The binder, an antibody Fv, covers a patch on a carrier domain-containing protein from Myxococcales. The patch comprises the lysine- and arginine-bearing end of one helix, the loop that follows it, and nearby helical surface.

Target sequence: MAVTRESLLAFLSKRTRADLTKVDDTAALFSSGVVDSFELASLMVWLEKQTGARINPSDITVDNLDSIARILAYASSR

Starting Fv, heavy chain (HC) and light chain (LC): VH: EVQLQQSGAELVKPGASVKLSCTASGFTFTNEFMHWVKQRPEKGLEWIGRIDPEDGDTKYDPKFQDKATITADTSSNTAYLQLSSLTSEDTAVYYCAGGNTTRLKYWGQGTTLTVSS VL: DIQMTQSPASLSASVGETVTITCRASGNIGKYLAWYQQKQGKSPQLLVYNAASLRDGVPSRFSGSGSGTQYSLKINSLQPEDFGSYYCQHSDRTSFTFGGGTKLEIK

In silico complex, binder last:
């Protein structure tokens, strides 16, 4: 399955106490603590599985992937 | 409607192994972690561990690390708890539960395991 | 590790009364705390998460509160279906810890 807003929300919702239906797609996820920053490693593994593409570890940063919108844009560029 | 249907009661001898099952319906199986919880008579709840059915990743409470093995089969929407080297201390009700990293939303009806010496 | 101390261990009350159950943590747990109800012979059910958020469908006579190390579940105007056991639960990213439980019995 490709990365969609729906699949990304399912992935993130297992990993947060927040109600993601109340979080704007541009709102900070990791820098705000909505999702624990340790989950960036899990996100990288998940993105590689979903896209079928290798992901440069230097791209996996809080600042680069810190919102639903940014993650979706990154995934679609792969 | 969400349901977690657990396998039936088990009566087993010490030293054996047992595999308990929990079949999910009413939600996308890979959208929740599947947790297992132990409850002995007149005792509290003890978390055993959980699996992410999407990728098979598991985490265990350290006291269950050498006792329990959690697996999942996405083709049948079923999670499993295998308990090895059974003793009387393993006599309990075992629940499966669907949830995230902070809370357990959906619970199965429980499976009673009796280990009789 | 964080230990959860739940009190009282048992409590007798009449229909219509208001009761409060407490849960104390050995260290600051933020608001990572949930409450479960277990009726006799049934599985636990989630009532409250994140200390104060009611699960959809839970009656408003239930309320959770607290911060830091001390948390409470309050049940206003007890109904016959409210009797049973109550458990608090904390989790961090690696494990779940339950309180010892409170048995709420009809007087």
């Amino acid at each position: 399955m490709a990365v969609t807003r729906e699949s990304l929300l399912a992935f993130l919702s297992k990993r947060t106490r927040a109600d993601l239906t109340k979080v704007d797609d541009t709102a900070a996820l990791f820098s705000s603590g909505v999702v624990d920053s340790f989950e960036l490693a899990s996100l990288m593994v998940w993105l590689e599985k979903q896209t079928g593409a290798r992901i440069n570890p230097s791209d996996i940063t809080v600042d680069n992937l810190d919102s639903i919108a940014r993650i979706l844009a990154y995934a679609s560029s792969r | 409607e969400v349901q977690l249907q657990q396998s039936g009661a088990e009566l087993v001898k010490p030293g054996a192994s047992v595999k308990l099952s929990c079949t999910a319906s009413g939600f996308t199986f890979t959208n929740e972690f599947m947790h297992w919880v132990k409850q002995r008579p007149e005792k509290g709840l003890e978390w055993i561990g959980r699996i992410d059915p999407e990728d098979g990743d598991t985490k265990y409470d350290p006291k269950f690390q050498d006792k329990a093995t959690i697996t999942a089969d996405t083709s049948s929407n079923t999670a499993y708890l295998q308990l090895s080297s059974l003793t009387s201390e393993d006599t309990a009700v075992y629940y499966c539960a669907g949830g995230n990293t902070t809370r357990l939303k959906y619970w199965g009806q429980g499976t009673t395991l009796t280990v009789s010496s | 590790d964080i230990q959860m101390t739940q009190s009282p261990a048992s409590l007798s009350a009449s229909v219509g009364e208001t009761v409060t159950i407490t849960c104390r943590a050995s260290g600051n747990i933020g608001k990572y705390l949930a409450w479960y109800q277990q009726k006799q012979g049934k599985s636990p059910q989630l009532l409250v998460y994140n200390a104060a958020s009611l699960r959809d469908g839970v009656p408003s006579r239930f309320s959770g509160s607290g911060s830091g190390t001390q948390y409470s579940l309050k049940i206003n105007s007890l109904q016959p279906e409210d009797f049973g056991s109550y458990y608090c639960q904390h989790s961090d990213r690696t494990s779940f810890t339950f309180g010892g439980g409170t048995k709420l019995e009809i007087k």

All structures and outcomes are computational predictions, not experimental measurements. Numbering runs sequentially along each chain, and residues without an HC or LC label belong to the target.

At the outset, HC Asp52 forms salt bridges with Lys14 and Arg15, while HC Glu54 pairs with Lys14 and hydrogen-bonds to Trp46 and Gln50. The third HC loop and the LC lie along the stretch leading to Arg17. Each variant is built on the best design so far, called the reference.

## Variant 1: LC Tyr32Asp and LC Arg93Tyr

LC Tyr32 rests against Arg17, and LC Arg93 lies on Asp36 and Phe38, forming a salt bridge with the aspartate. With both replaced, the design ranks far better and becomes the reference.

LC Asp32 only grazes Arg17. LC Tyr93 packs against Asp36, Phe38 and Glu39 and hydrogen-bonds to Glu39 and the Arg15 backbone. A ring with a polar tip may suit this mixed surface, and a less positive binder may suit the basic patch, but the two contributions cannot be separated.

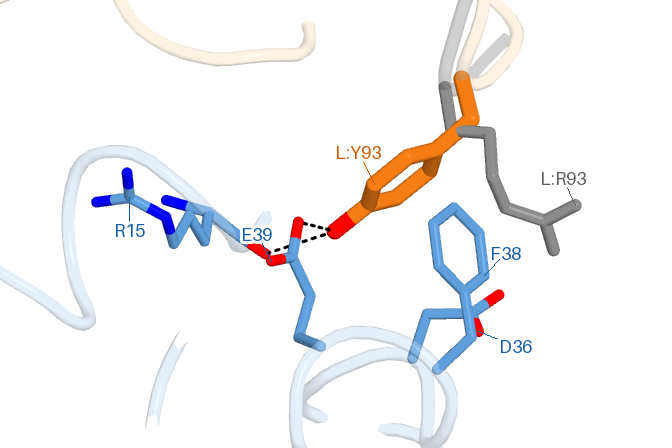
LC Arg93Tyr beside Arg15, Asp36, Phe38 and Glu39, with the old side chain in gray, the new one in orange and target residues in blue. Each close-up shows one of several predicted models, with close polar atoms joined by dashes; some don't hold up in repeat predictions, and the text doesn't count them.

## Variant 2: HC Phe33Leu

HC Phe33, in the first HC loop, packs against Lys14. Leucine here underperforms in silico.

It still touches Lys14, and HC Asp52 gains packing there, but HC Thr101 loses its contact with Arg15. The flat aromatic face probably supports the lysine better than a branched chain does.

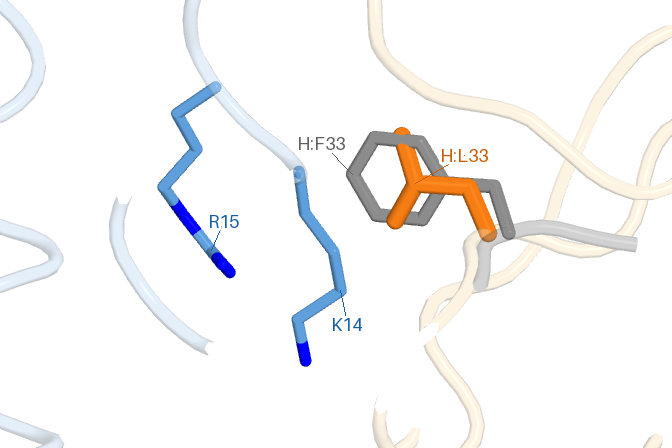
HC Phe33Leu with Lys14 and Arg15.

## Variant 3: HC Asn100Leu and HC Thr101Glu

In the third HC loop, HC Asn100 touches Lys14 and hydrogen-bonds to the Thr16 backbone. HC Thr101 makes a main-chain hydrogen bond with Lys14 and lies against Arg15 and Thr16. The double substitution is far inferior by the score.

The model cannot place this binder reliably. Leucine lacks the amide's hydrogen-bonding groups, and glutamate brings charge into a close-fitting spot; either could be responsible.

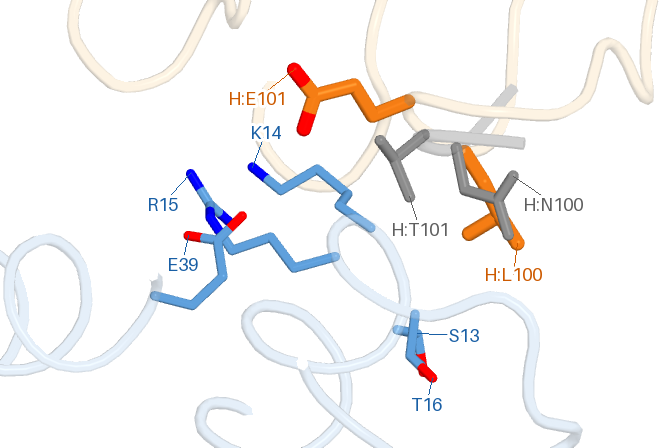
HC Asn100Leu and HC Thr101Glu laid onto the earlier pose, with Ser13, Lys14, Arg15, Thr16 and Glu39.

## Variant 4: LC Tyr93Pro

LC Tyr93 reaches from the third LC loop to Arg15, Asp36, Phe38 and Glu39. Proline in its place is predicted to weaken binding.

The new residue makes no lasting contact with the target, presumably because it has neither the reach nor the hydroxyl. This suggests that the tyrosine contributes in its own right.

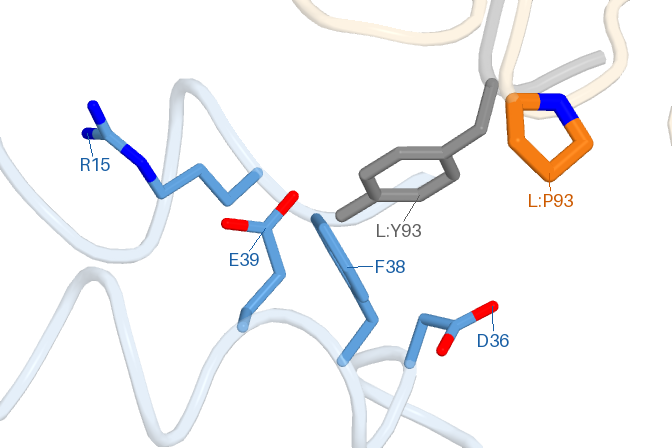
LC Tyr93Pro with Arg15, Asp36, Phe38 and Glu39.

## Variant 5: LC Asn50Glu

LC Asn50, in the second LC loop, packs against Arg17 and hydrogen-bonds to its backbone. The glutamate variant ranks far worse.

Packing persists, but the hydrogen bond disappears and no salt bridge replaces it. The contact of HC Thr101 with Arg15 and the hydrogen bond of LC Tyr93 to Glu39 also go. Despite the neighboring arginine, this position seems to need a backbone partner more than an opposite charge.

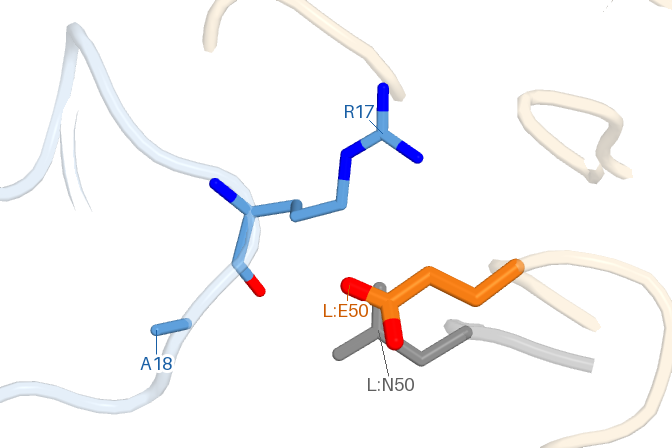
LC Asn50Glu with Arg17 and Ala18.

## Variant 6: HC Arg103Gly and LC Tyr93Arg

HC Arg103 hydrogen-bonds to the Arg17 backbone, while LC Tyr93 bridges Arg15 and the surface around Phe38. Together, the substitutions are predicted to weaken binding greatly.

The binder adopts another pose. HC Gly103 merely brushes Phe38, and LC Arg93 packs against Met44 and Arg54, pairing with Glu48 but sitting near the like charge of Arg54. Removing two backbone contacts at once may release the original arrangement.

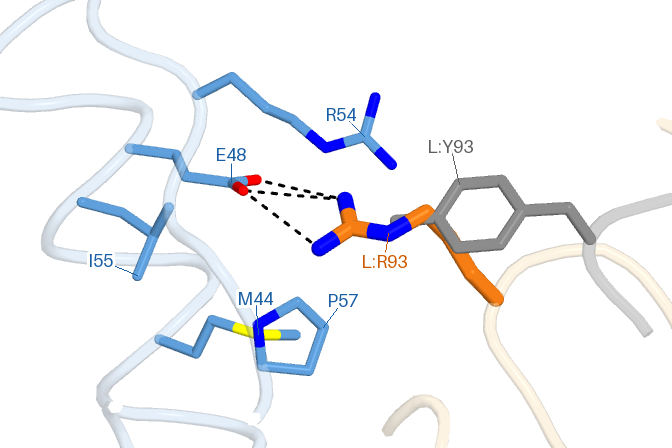
LC Tyr93Arg with Met44, Glu48, Arg54, Ile55 and Pro57, the old binder laid onto the new pose.

## Variant 7: LC Gly30Trp

LC Gly30, in the first LC loop, has only a glancing contact with Arg17. Tryptophan underperforms by a wide margin in silico.

No dependable binding geometry emerges. So small a contact does not explain the loss, though the loop may need glycine's conformational freedom.

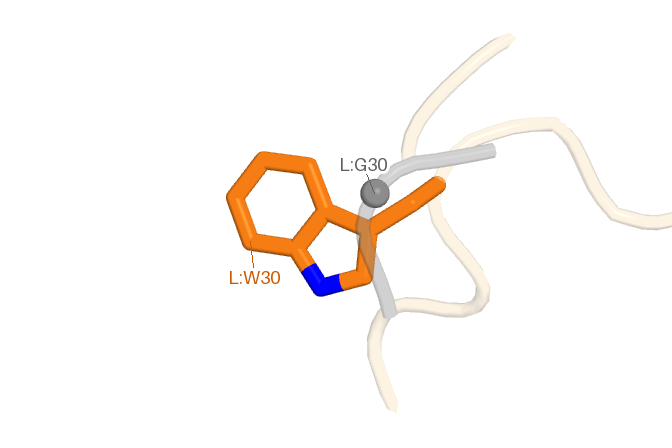
LC Gly30Trp, with no target residue near enough to be drawn.

## Variant 8: LC Tyr49Asn

LC Tyr49 is a framework residue just within reach of Asp19. Its replacement by asparagine is far inferior by the score.

The placement of the binder becomes uncertain. The faint target contact hardly accounts for this; the ring may instead brace the neighboring loops.

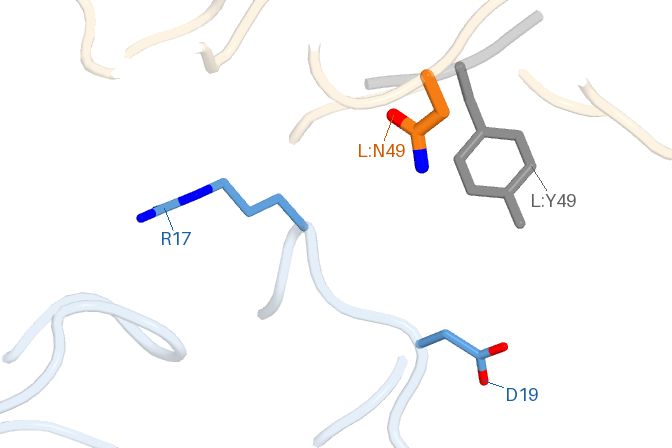
LC Tyr49Asn with Arg17 and Asp19.

## Variant 9: HC Asn100Ile

HC Asn100, which meets Lys14 and the Thr16 backbone, is now changed alone. The variant ranks far worse.

Again the model settles on no trustworthy pose. Isoleucine cannot hydrogen-bond through its side chain, and its branching may crowd the site. Changing this position is enough for a large loss, even with HC Thr101 intact.

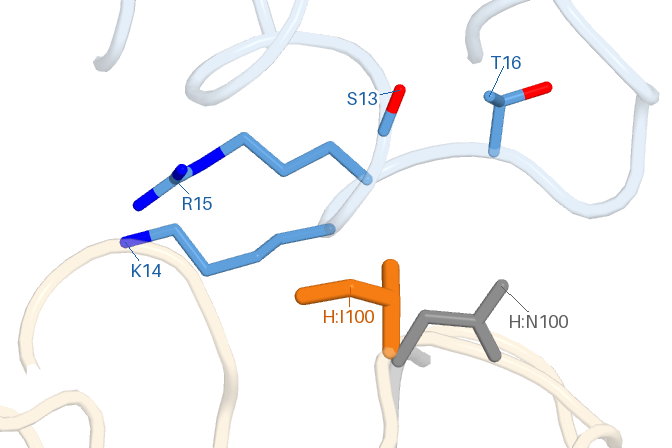
HC Asn100Ile laid onto the earlier pose, with Ser13, Lys14, Arg15 and Thr16.

## Variant 10: LC Asn50Leu

Leucine replaces the asparagine that lies against Arg17 and bonds to its backbone. The predicted result is much weaker binding.

LC Leu50 keeps the packing but loses the hydrogen bond, and a new main-chain bond from LC Gly30 to Arg17 does not compensate. Glutamate and leucine lose the same interaction, which points to the neutral amide as the useful feature.

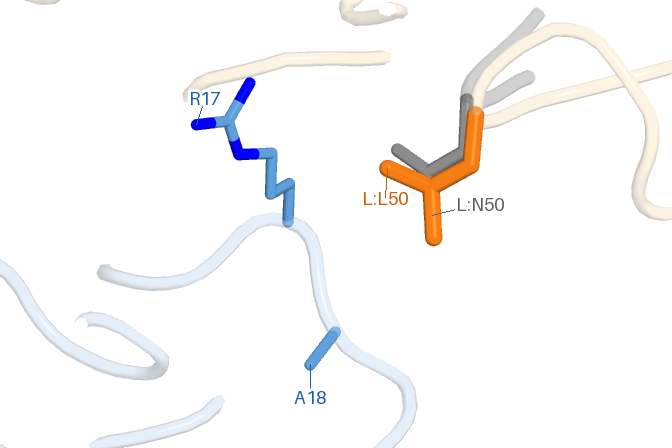
LC Asn50Leu with Arg17 and Ala18.

## Variant 11: HC Asp52Arg and HC Arg103Lys

HC Asp52, in the second HC loop, pairs with Lys14 and Arg15, and HC Arg103 holds the Arg17 backbone. This combination falls far below the reference by the score.

The complex cannot be modelled with confidence. Charge reversal beside two basic residues is the likelier cause, although lysine may also be unable to reproduce the arginine's hydrogen bond.

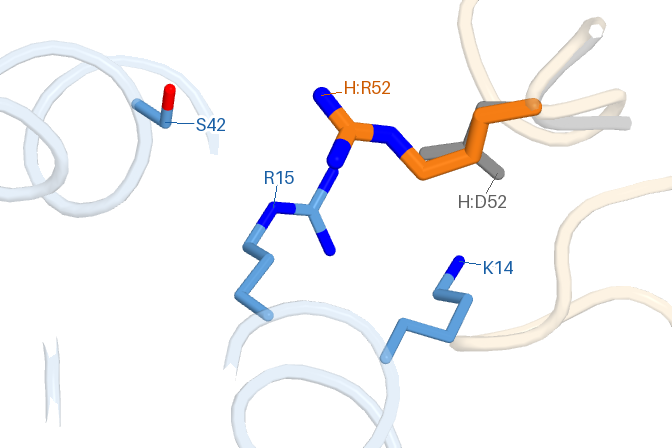
HC Asp52Arg laid onto the earlier pose, with Lys14, Arg15 and Ser42.

## Variant 12: HC Thr102Pro and LC Tyr93Phe

HC Thr102 leans on Arg17, and LC Tyr93 hydrogen-bonds to Glu39 and the Arg15 backbone. The variant underperforms in silico.

The pose shifts: HC Pro102 stays on Arg17, while LC Phe93 lies along Arg15, Thr16 and Arg17 without hydrogen bonds. LC Asp32 gains a salt bridge with Arg17, and HC Asn100 a hydrogen bond to Ser13. However, HC Asp52 loses its bridge to Arg15, HC Asn100 its bond to Thr16, and HC Thr101 its bond to Lys14. Either proline's rigidity or the missing hydroxyl could disturb the alignment.

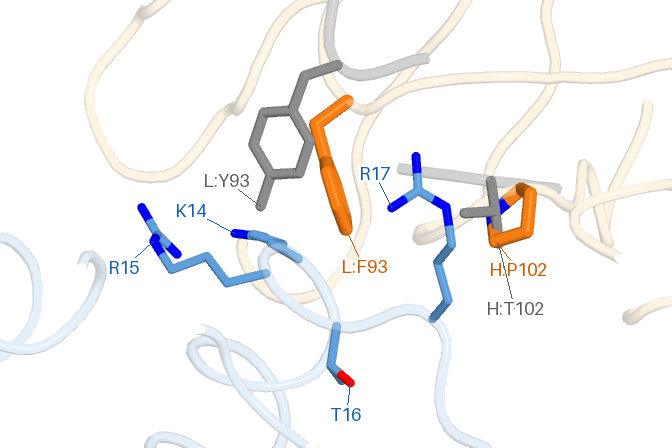
LC Tyr93Phe and HC Thr102Pro with Lys14, Arg15, Thr16 and Arg17, the old binder laid onto the new pose.

## Variant 13: HC Asn100Asp

This substitution keeps the shape of the residue touching Lys14 and the Thr16 backbone but adds a negative charge. It is predicted to weaken binding sharply.

No reliable pose is found. Like leucine and isoleucine, aspartate has no side-chain hydrogen-bond donor, so the site probably needs the amide's NH₂. The carboxylate may also be repelled by carbonyls at the end of the helix.

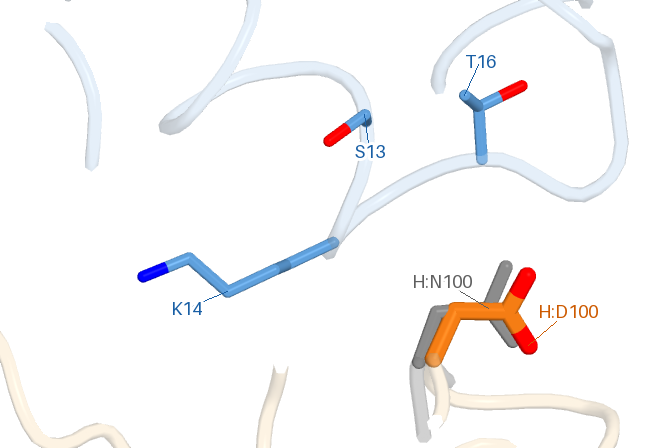
HC Asn100Asp with Ser13, Lys14 and Thr16.

## Variant 14: HC Thr101Val

HC Thr101 bonds to Lys14 through its main chain and packs against Arg15 and Thr16. Valine is superior by the score, and this variant becomes the reference.

These contacts all survive. HC Asn100 adds a hydrogen bond to the Ser13 backbone and LC Asp32 forms a salt bridge with Arg17, while LC Tyr93 lets go of Glu39. Valine keeps threonine's shape but swaps a hydroxyl for a methyl, which plausibly costs less to bury.

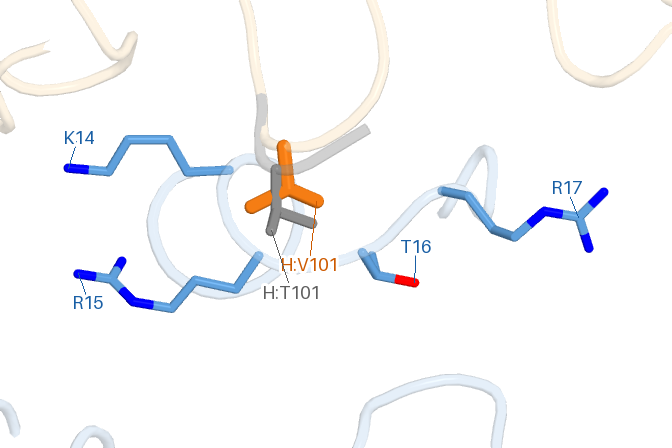
HC Thr101Val with Lys14, Arg15, Thr16 and Arg17.

## Variant 15: HC Glu32Asp

HC Glu32, in the first HC loop, makes marginal contact with Lys14. Shortening it to aspartate ranks worse.

The marginal contact remains, but HC Asn100 loses its bond to the Ser13 backbone. The effect may be indirect, with the longer side chain helping to position the third HC loop.

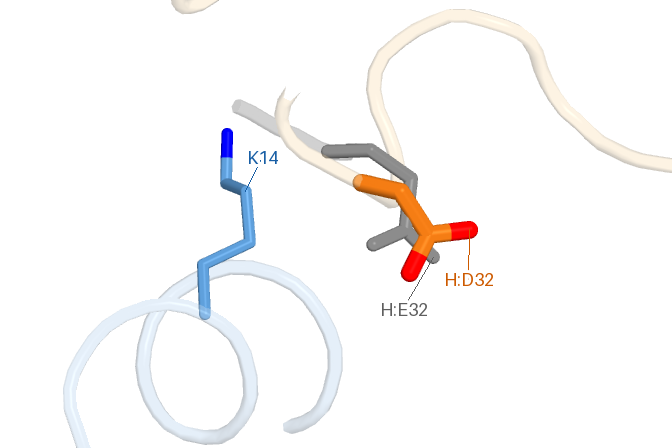
HC Glu32Asp with Lys14.

## The resulting design

Variant 14 is the best overall, carrying LC Tyr32Asp, LC Arg93Tyr and HC Thr101Val. It ranks far better than the start, and its interface is predicted with moderate confidence.

Final sequence: VH: EVQLQQSGAELVKPGASVKLSCTASGFTFTNEFMHWVKQRPEKGLEWIGRIDPEDGDTKYDPKFQDKATITADTSSNTAYLQLSSLTSEDTAVYYCAGGNVTRLKYWGQGTTLTVSS VL: DIQMTQSPASLSASVGETVTITCRASGNIGKDLAWYQQKQGKSPQLLVYNAASLRDGVPSRFSGSGSGTQYSLKINSLQPEDFGSYYCQHSDYTSFTFGGGTKLEIK

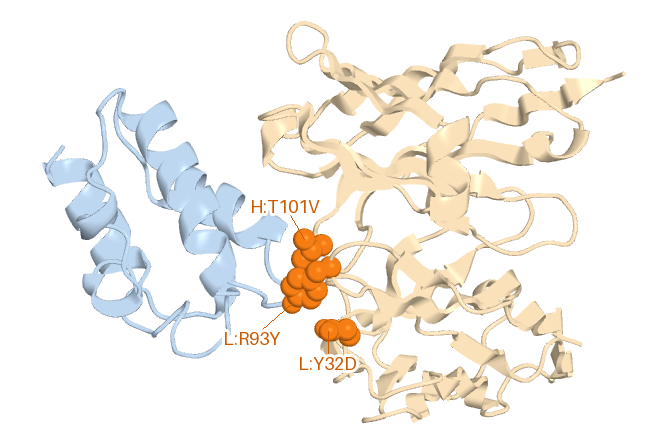
The whole final complex, with the target in pale blue, the binder in pale orange and side chains that differ from the start as orange spheres.

## What the target asks of a binder

The predictions favor a binder that recognizes both the charges and the exposed backbone from Ser13 to Arg17. Acidic HC Asp52 and HC Glu54 meet the basic end of the helix, aromatic HC Phe33 supports Lys14, and LC Asp32 pairs with Arg17.

The backbone is best served by neutral amides at HC Asn100 and LC Asn50, joined by HC Arg103 and LC Tyr93, which in the final model both hydrogen-bond to the main chain of Arg17. Among these polar contacts, compact nonpolar HC Val101 is preferred for packing against Arg15 and Thr16.

The predictions argue against replacing either asparagine with an acid or a hydrophobe, placing proline at LC position 93 and, less certainly, putting positive charge at HC position 52. They also favor keeping LC Gly30, LC Tyr49 and HC Glu32, whose light contacts understate the computed cost of changing them.